Q: How does an antibody grip a surface where greasy side chains lie among acids, bases and hydroxyl groups? That is the problem posed by this site on a glutaredoxin domain-containing protein from Gemella.

The target sequence is: MEYILYFAETCPDTAPFKEKLAELGITYKEVEVMSSLKNFKEFLFVRDTYTQFEGIRGNMKIGIPCLVISESECILELSELTKLK

The starting antibody Fv is: VH: EVQLVQSGAEVKKPGSSVKVSCKASGGIFRLMDISWVRQAPGQGLEWMGGIIIIIDTANYAQKFQGRVTITADESTSTAYMELSSLRSEDTAVYYCARLADDAFYFASWGQGTLVTVSS VL: NFMLTQPHSVSESPGKTVTISCTRSSGDISKLYTYWYQQRPGSAPTTVIYRNTNRPSGVPDRFSGSIDSSSNSASLTISGLKTEDEADYYCQSYEVRTPSFVFGGGTKLTVL

A model of the two together, with the target as the first chain:
């Protein structure tokens, strides 16, 4: 399964997240969640179906950047990206 | 809240098609996600597919790919499911259901439409 | 490409407790939500549990959901059984590759 990064250009966490992924040599499909309603709905499917968002939903948080790495796994924290190596 | 009212029962011959309607009220139709779930007599629930109305995008269960078409008409607040090349095993109650706004579960269900396929 | 396996039937006496299992064949059940639906004869299904453990408004607190990561299964537990609980119960989860919804085979609950 191809990795997918959900992000917004305006999110201050995006640049550090992408920089770390590049440092680790990790490739991914980019989905900018604010660029279209289709991209936003695609992200909402992930946000509403992955249990890792339980602290995010209902708390005025979007939950980006989010790297989906498998059918059941995603990474929301910069510090957790090192697990990919 | 949101109510879903389906078209009436149908009797069809093998090889024909059926188109079931699902009229929604009590919400903003274009913001709804509508799915179709069927249930053969004495059997379980089976998701057939659904439509994300605001982006006009339908997704189908692999089993039904190529035989099912799901559409929506915003002017009448009505979703449709058309199943083609009908067989006797397609005899079932067909439900439309709306996904909840704050979670992906089926919060509102239509009353069901019995489709009987017999020669 | 996963299945949700439920027992075909369970039975128990009024006032007792029953647990209905739902085993996911692949993917980590703790990472994706499981939902539970009740269907009484002749009626459309209704939701009794969403997002593993939550009850919609109007569902009694004697209905509860849980997840067991070690067996990769979800459970619906109904305590203080009443005769009106006699119904079919379905678990439901997601297949993520296309947004798609998968139901378990269903469990018929008989209240003796």
């Amino acid at each position: 399964m191809e990795y997918i990064l959900y992000f917004a250009e305006t999110c201050p966490d995006t640049a550090p997240f992408k920089e770390k992924l590049a440092e680790l040599g990790i490739t991914y499909k980019e989905v900018e969640v604010m660029s279209s309603l289709k991209n936003f709905k695609e992200f909402l499917f992930v946000r509403d179906t992955y249990t890792q968002f339980e602290g995010i939903r209902g708390n005025m948080k979007i939950g980006i950047p989010c790297l989906v790495i498998s059918e059941s796994e995603c990474i929301l924290e910069l510090s957790e990206l090192t697990k990919l190596k | 809240e949101v109510q879903l009212v389906q078209s009436g029962a149908e009797v069809k011959k093998p090889g024909s098609s059926v188109k079931v309607s699902c009229k929604a009220s009590g919400g903003i139709f274009r913001l709804m996600d509508i799915s179709w779930v069927r249930q053969a007599p004495g059997q379980g629930l089976e998701w057939m597919g659904g439509i994300i109305i605001i982006i006009d995008t339908a997704n189908y269960a692999q089993k039904f790919q190529g035989r099912v078409t799901i559409t929506a008409d915003e002017s009448t607040s009505t979703a449709y499911m058309e199943l083609s090349s009908l067989r006797s095993e397609d005899t079932a109650v067909y439900y439309c259901a709306r996904l909840a706004d704050d979670a992906f579960y089926f919060a509102s269900w239509g009353q069901g439409t019995l489709v009987t396929v017999s020669s | 490409n996963f299945m949700l396996t439920q027992p075909h039937s369970v039975s128990e006496s009024p006032g007792k407790t029953v647990t209905i299992s739902c085993t996911r064949s692949s993917g980590d059940i703790s990472k994706l939500y499981t939902y539970w639906y009740q269907q009484r004869p002749g009626s459309a299904p209704t939701t009794v549990i969403y997002r593993n453990t939550n009850r919609p408004s109007g569902v009694p607190d004697r209905f509860s959901g849980s997840i067991d990561s070690s067996s990769n299964s979800a459970s619906l537990t109904i305590s203080g059984l009443k005769t009106e609980d006699e119904a079919d119960y379905y678990c439901q989860s997601y297949e993520v590759r296309t947004p798609s919804f998968v139901f378990g085979g269903g469990t018929k609950l008989t209240v003796l």

A: It has to cover nonpolar surface while leaving polar groups with partners or access to water. All structures and outcomes here come from computation, not measurement. Numbering runs sequentially along each chain rather than following an antibody scheme, and each step is compared with the baseline, the best design so far.

Q: What does light-chain p.Arg97Leu do in CDR-L3?

A: It comes out far ahead in the prediction and becomes the baseline. Arginine lies against target Glu71 and forms a salt bridge with it. Leucine gives up the bridge but keeps the contact, adds a hydrogen bond through its backbone, and reaches target Met1, Ile4 and Val68. Covering these nonpolar side chains is probably worth more than the charge pair.

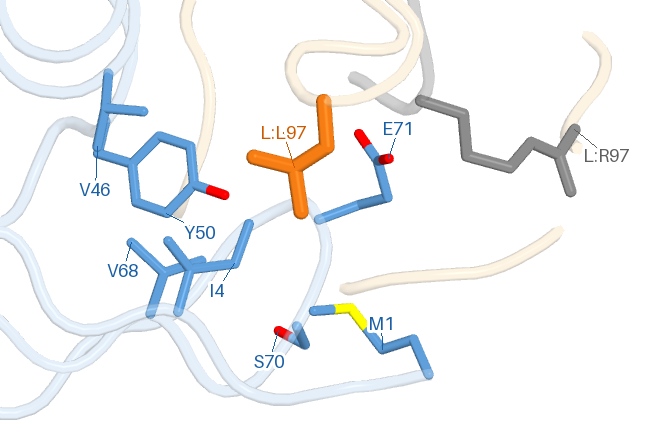
Light-chain p.Arg97Leu, with the old side chain gray, the new one orange, and target residues including Met1, Ile4, Val68 and Glu71 blue. These views use one predicted model apiece and draw its polar contacts as dashes; the text counts only contacts that most of the models share.

Q: And heavy-chain p.Phe104Val, in CDR-H3?

A: The calculation favors it, and it is carried forward. Phenylalanine rests on Phe45 and Asp48 in a target helix; valine meets both and also Thr49. A compact, branched side chain may fit this surface better, even though light-chain Arg51 loses a hydrogen bond to the backbone of target Asp48.

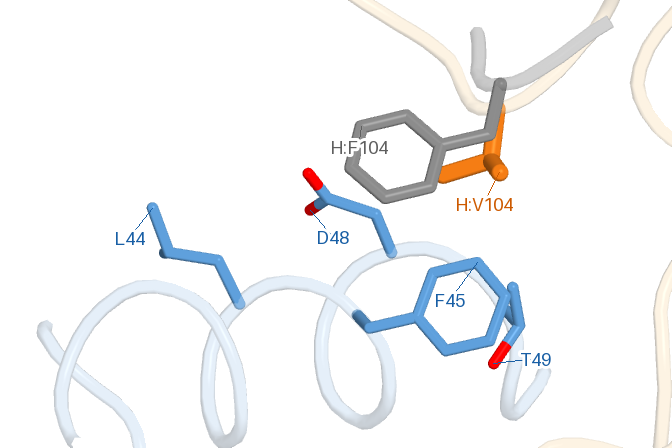
Heavy-chain p.Phe104Val beside target Leu44, Phe45, Asp48 and Thr49.

Q: What about heavy-chain p.Asp33Pro in CDR-H1 with light-chain p.Arg51Leu in CDR-L2?

A: The pair underperforms in silico and is dropped. Heavy-chain Asp33 loses its salt bridge to target Lys41, and neither replacement makes a lasting contact. Removing light-chain Arg51 takes a positive charge away from target Arg57, which ought to ease repulsion, so the lost bridge is the likelier cause, though neither edit is tested alone.

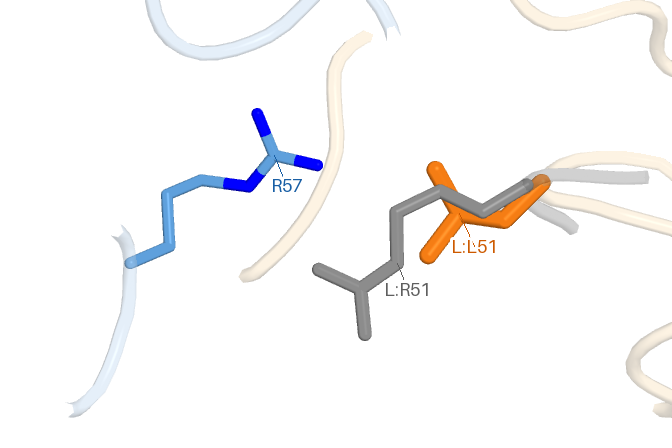
Light-chain p.Arg51Leu near target Arg57.

Q: How does light-chain p.Asp28Leu fare in CDR-L1?

A: It comes out about level in the prediction, so the baseline stands. Both side chains only graze target Ser72, leaving leucine little to bury.

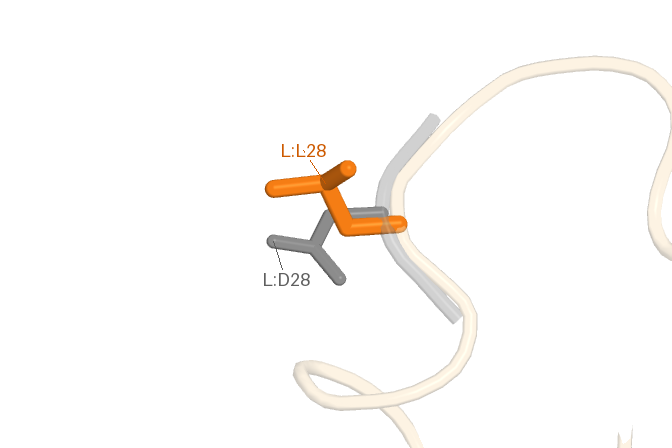
Light-chain p.Asp28Leu, with no target residue close enough to draw.

Q: What happens with heavy-chain p.Val104Asn plus light-chain p.Glu95His, in CDR-H3 and CDR-L3?

A: Together they are computed to be unfavorable, and neither stays. Where valine sits against target Phe45, Asp48 and Thr49, polar asparagine hardly reaches them. Light-chain position 95 is marginal with either residue. Lost packing at heavy-chain 104 is a plausible explanation, but the effects are not separated.

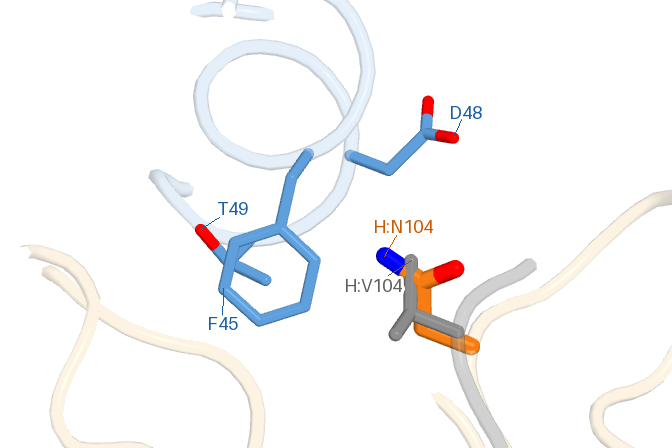
Heavy-chain p.Val104Asn with target Phe45, Asp48 and Thr49.

Q: And heavy-chain p.Val104Ile?

A: The calculation finds little difference, and valine remains. Isoleucine contacts the same target residues, Phe45, Asp48 and Thr49, suggesting that either branched hydrocarbon serves here.

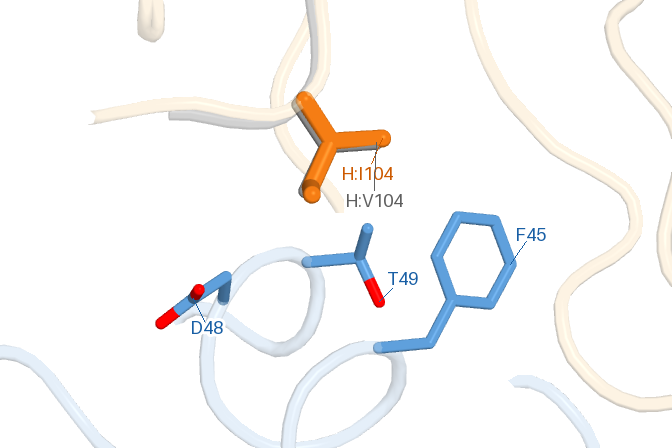
Heavy-chain p.Val104Ile beside target Phe45, Asp48 and Thr49.

Q: What follows from light-chain p.Tyr33Glu, in CDR-L1?

A: It is strongly disfavored by the calculation and is set aside. Tyrosine spreads across target Asp48, Thr49, Thr51, Glu54 and Arg57, hydrogen bonding to the last two and pairing backbones with Thr49. Glutamate keeps the Thr51 contact and forms a salt bridge with Arg57, but brings its charge close to Glu54. The bridge apparently cannot offset both that repulsion and the missing ring.

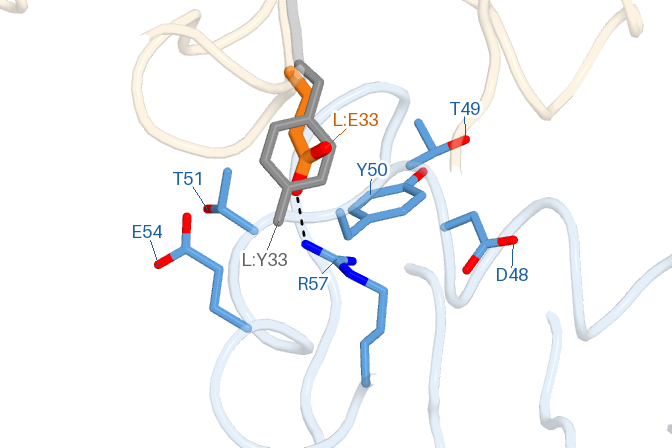
Light-chain p.Tyr33Glu among target Asp48, Thr49, Thr51, Glu54 and Arg57.

Q: What about its neighbor, with light-chain p.Leu32Tyr?

A: This is computed to be roughly neutral and is not adopted. Leucine contacts target Thr49, Tyr50 and Ser72, whereas tyrosine lies against Glu71 and Ser72. Light-chain Ser30 and Lys31 lose backbone hydrogen bonds to target Thr51, while heavy-chain Ile52 and Leu99 gain contact with target Phe45. The gains and losses may cancel.

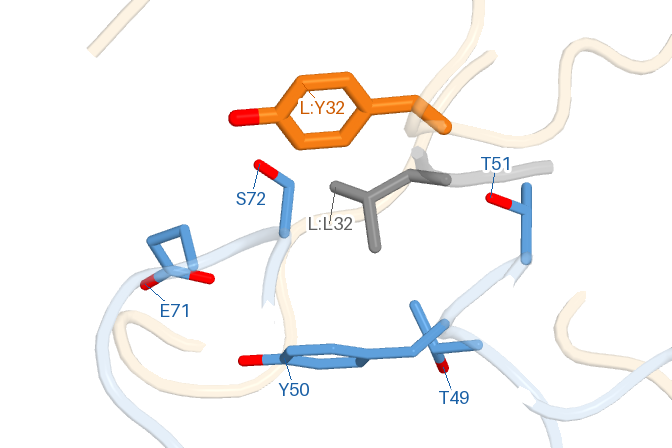
Light-chain p.Leu32Tyr with target Thr49, Tyr50, Thr51, Glu71 and Ser72.

Q: And light-chain p.Leu32Phe?

A: It comes out behind in the prediction, so leucine stays. The ring retains target Tyr50 and Ser72 and trades Thr49 for Glu71. Packing around target Phe45 shifts again, and light-chain Lys31 loses a backbone hydrogen bond to target Thr51. These contacts do not explain why phenylalanine fares worse than tyrosine.

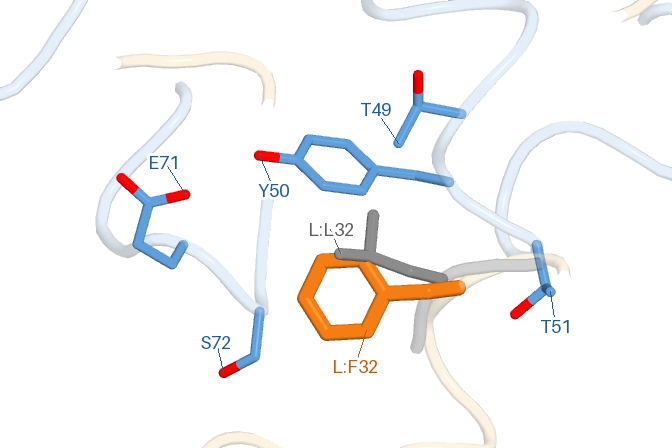
Light-chain p.Leu32Phe near target Thr49, Tyr50, Thr51, Glu71 and Ser72.

Q: How do light-chain p.Leu32Lys and p.Asn54Glu, the latter in CDR-L2, do together?

A: They about match the baseline in silico and are not kept. Lysine preserves leucine's contacts with target Thr49 and Tyr50, and engages Glu71 through a salt bridge and a hydrogen bond to its backbone. However, light-chain Lys31 loses its bridge to target Glu73, so one charge pair may simply replace another. Light-chain position 54 has no consistent contact either way.

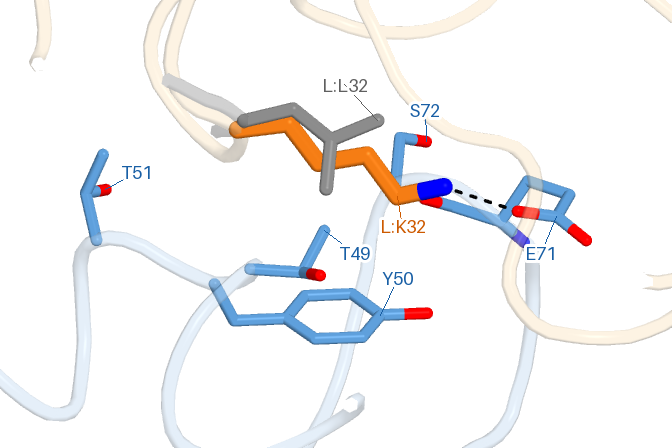
Light-chain p.Leu32Lys beside target Thr49, Tyr50, Thr51, Glu71 and Ser72.

Q: What does light-chain p.Lys31Trp do in CDR-L1?

A: It underperforms by a wide margin in silico, and lysine is retained. Tryptophan preserves the backbone hydrogen bonds to target Thr51 and the contacts with Ser72 and Glu73, but cannot form the salt bridge with Glu73. That points to a role for the positive charge, although the previous step loses this bridge without a net penalty, perhaps because it supplies another lysine nearby.

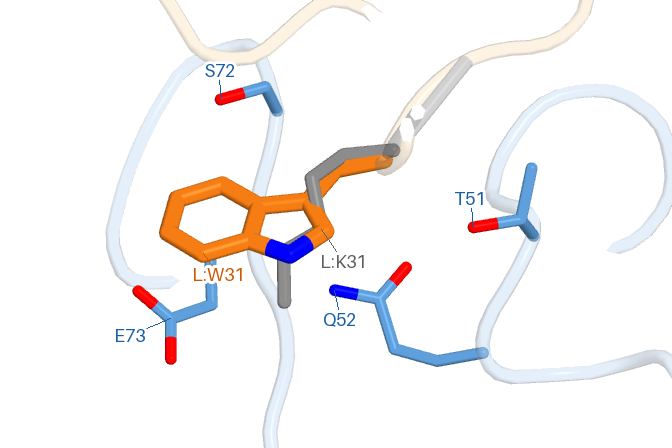
Light-chain p.Lys31Trp with target Thr51, Gln52, Ser72 and Glu73.

Q: What about light-chain p.Ser30His and p.Pro99Lys, in CDR-L1 and CDR-L3?

A: The combination is computed to be favorable and becomes the baseline. Histidine keeps serine's backbone hydrogen bond to target Thr51. Lysine exchanges proline's contact with target Phe45 for packing and a salt bridge at Glu42.

Elsewhere, heavy-chain Ile52 and Leu99 meet target Phe45, and light-chain Arg24 pairs with target Glu71, while some other contacts with Phe45 and Thr49 lapse. The added charge pairs may account for the gain, but neither edit can be credited alone.

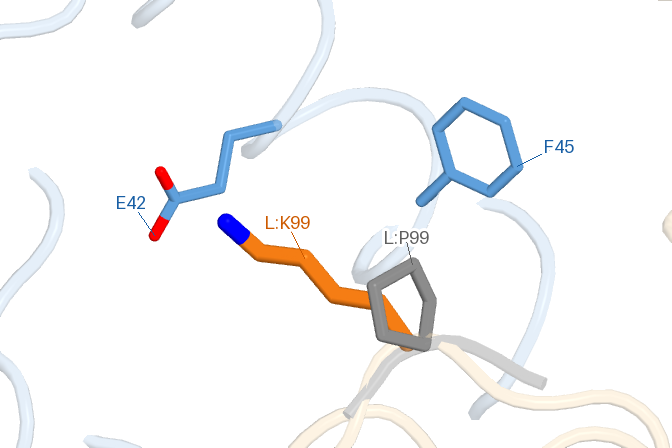
Light-chain p.Pro99Lys near target Glu42 and Phe45.

Q: And light-chain p.Tyr33Pro with p.Arg51Glu?

A: They come out far behind in the prediction and are discarded. No reliable binding arrangement emerges, so the new contacts are unknown. Proline lacks the aromatic ring and the hydroxyl that tyrosine offers target Glu54 and Arg57, and it could distort the loop. This may outweigh any relief of the repulsion between light-chain Arg51 and target Arg57.

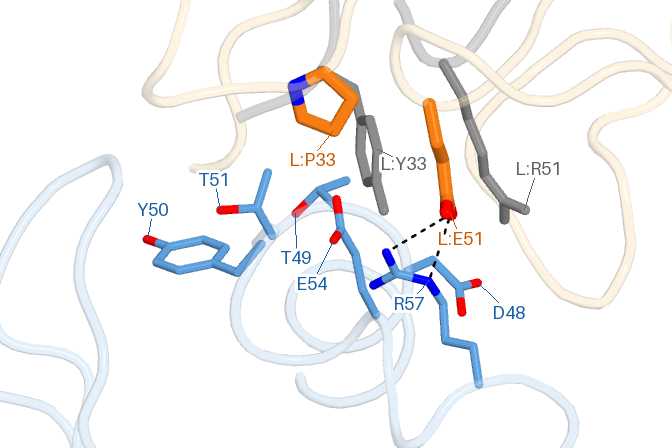
Light-chain p.Tyr33Pro and p.Arg51Glu with target Asp48, Thr49, Thr51, Glu54 and Arg57.

Q: How does heavy-chain p.Asp102Leu in CDR-H3 fare alongside light-chain p.Ser26Gln in CDR-L1?

A: The calculation disfavors the pair, leaving the baseline unchanged. Heavy-chain position 102 merely brushes target Asp48 with either residue. Glutamine loses serine's hydrogen bond to target Glu71, and the adjacent light-chain Gly27 loses its backbone bond there too. Disturbing this small network may be the cost, though the heavy-chain edit could contribute.

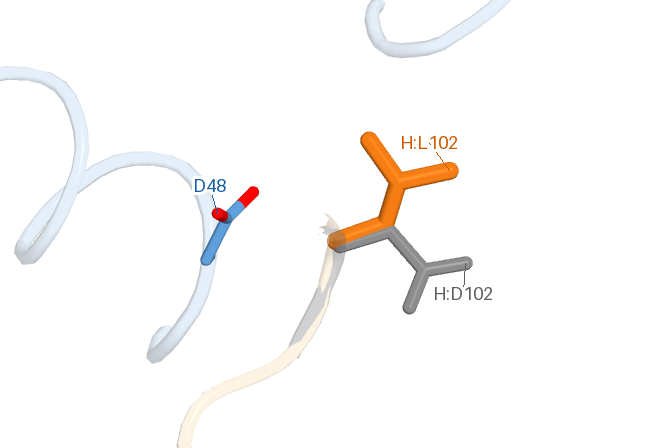
Heavy-chain p.Asp102Leu beside target Asp48.

Q: What comes of light-chain p.Asp28Ser?

A: It is essentially a tie in silico, and aspartate stays. Both residues hydrogen bond to target Ser72 through their backbone, which may be why the side chain matters little.

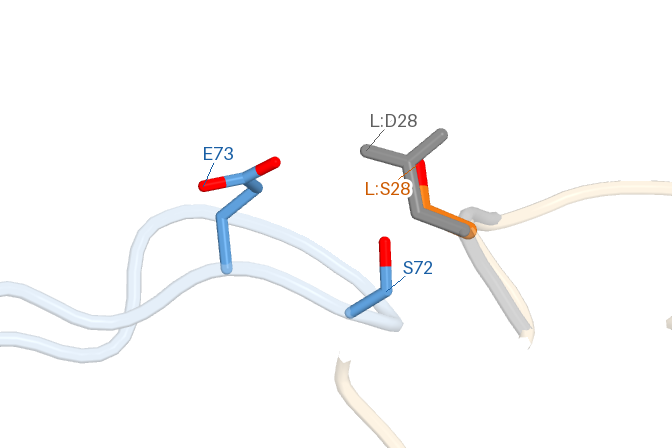
Light-chain p.Asp28Ser near target Ser72 and Glu73.

Q: And light-chain p.Tyr35Leu, in CDR-L1?

A: The prediction hardly moves, so the edit is left out. Tyrosine only skims target Asp48, and leucine has no persistent contact. Other binder residues regain contacts with target Thr49 and swap places on Phe45, while light-chain Arg24 loses its bridge to target Glu71, with no evident net effect.

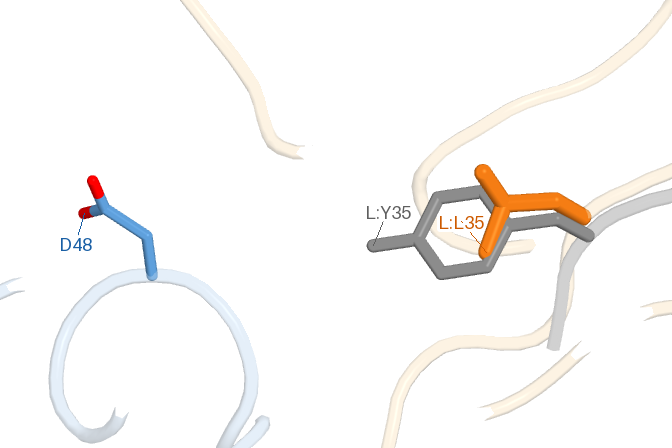
Light-chain p.Tyr35Leu with target Asp48.

Q: Which design leads overall?

A: The one carrying heavy-chain p.Phe104Val and light-chain p.Ser30His, p.Arg97Leu and p.Pro99Lys. It far outperforms the start in silico, with a confidently modelled interface.

Its sequence is: VH: EVQLVQSGAEVKKPGSSVKVSCKASGGIFRLMDISWVRQAPGQGLEWMGGIIIIIDTANYAQKFQGRVTITADESTSTAYMELSSLRSEDTAVYYCARLADDAVYFASWGQGTLVTVSS VL: NFMLTQPHSVSESPGKTVTISCTRSSGDIHKLYTYWYQQRPGSAPTTVIYRNTNRPSGVPDRFSGSIDSSSNSASLTISGLKTEDEADYYCQSYEVLTKSFVFGGGTKLTVL

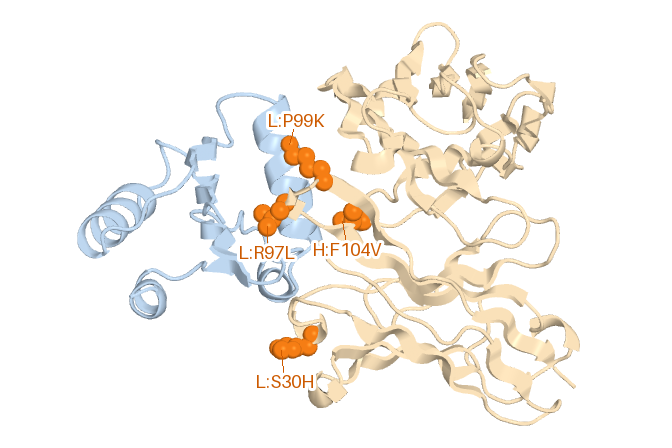
The whole final complex, with the target pale blue, the binder pale orange, and side chains that differ from the start as orange spheres.

Q: What does this target want from a binder?

A: The predictions favor aliphatic side chains at two places: leucine at light-chain 97, beside target Met1 and Glu71, and valine or isoleucine at heavy-chain 104, against target Phe45 and Asp48. At light-chain 33 they favor tyrosine, which combines broad packing with hydrogen bonds to target Glu54 and Arg57.

Around these, they favor complementary charges, most clearly light-chain Lys31 facing target Glu73. Heavy-chain Asp33 facing target Lys41 and light-chain Lys99 facing target Glu42 also look useful, though that evidence comes from paired edits.

Light-chain positions 28 and 35 tolerate the replacements tried. The calculations argue against glutamate at light-chain 33, tryptophan at 31 and phenylalanine at 32. Less directly, they also caution against proline at light-chain 33, asparagine at heavy-chain 104, and disturbing the hydrogen bonds from CDR-L1 to target Glu71. A salt bridge that comes at the expense of broad packing is predicted to be a poor trade on this surface.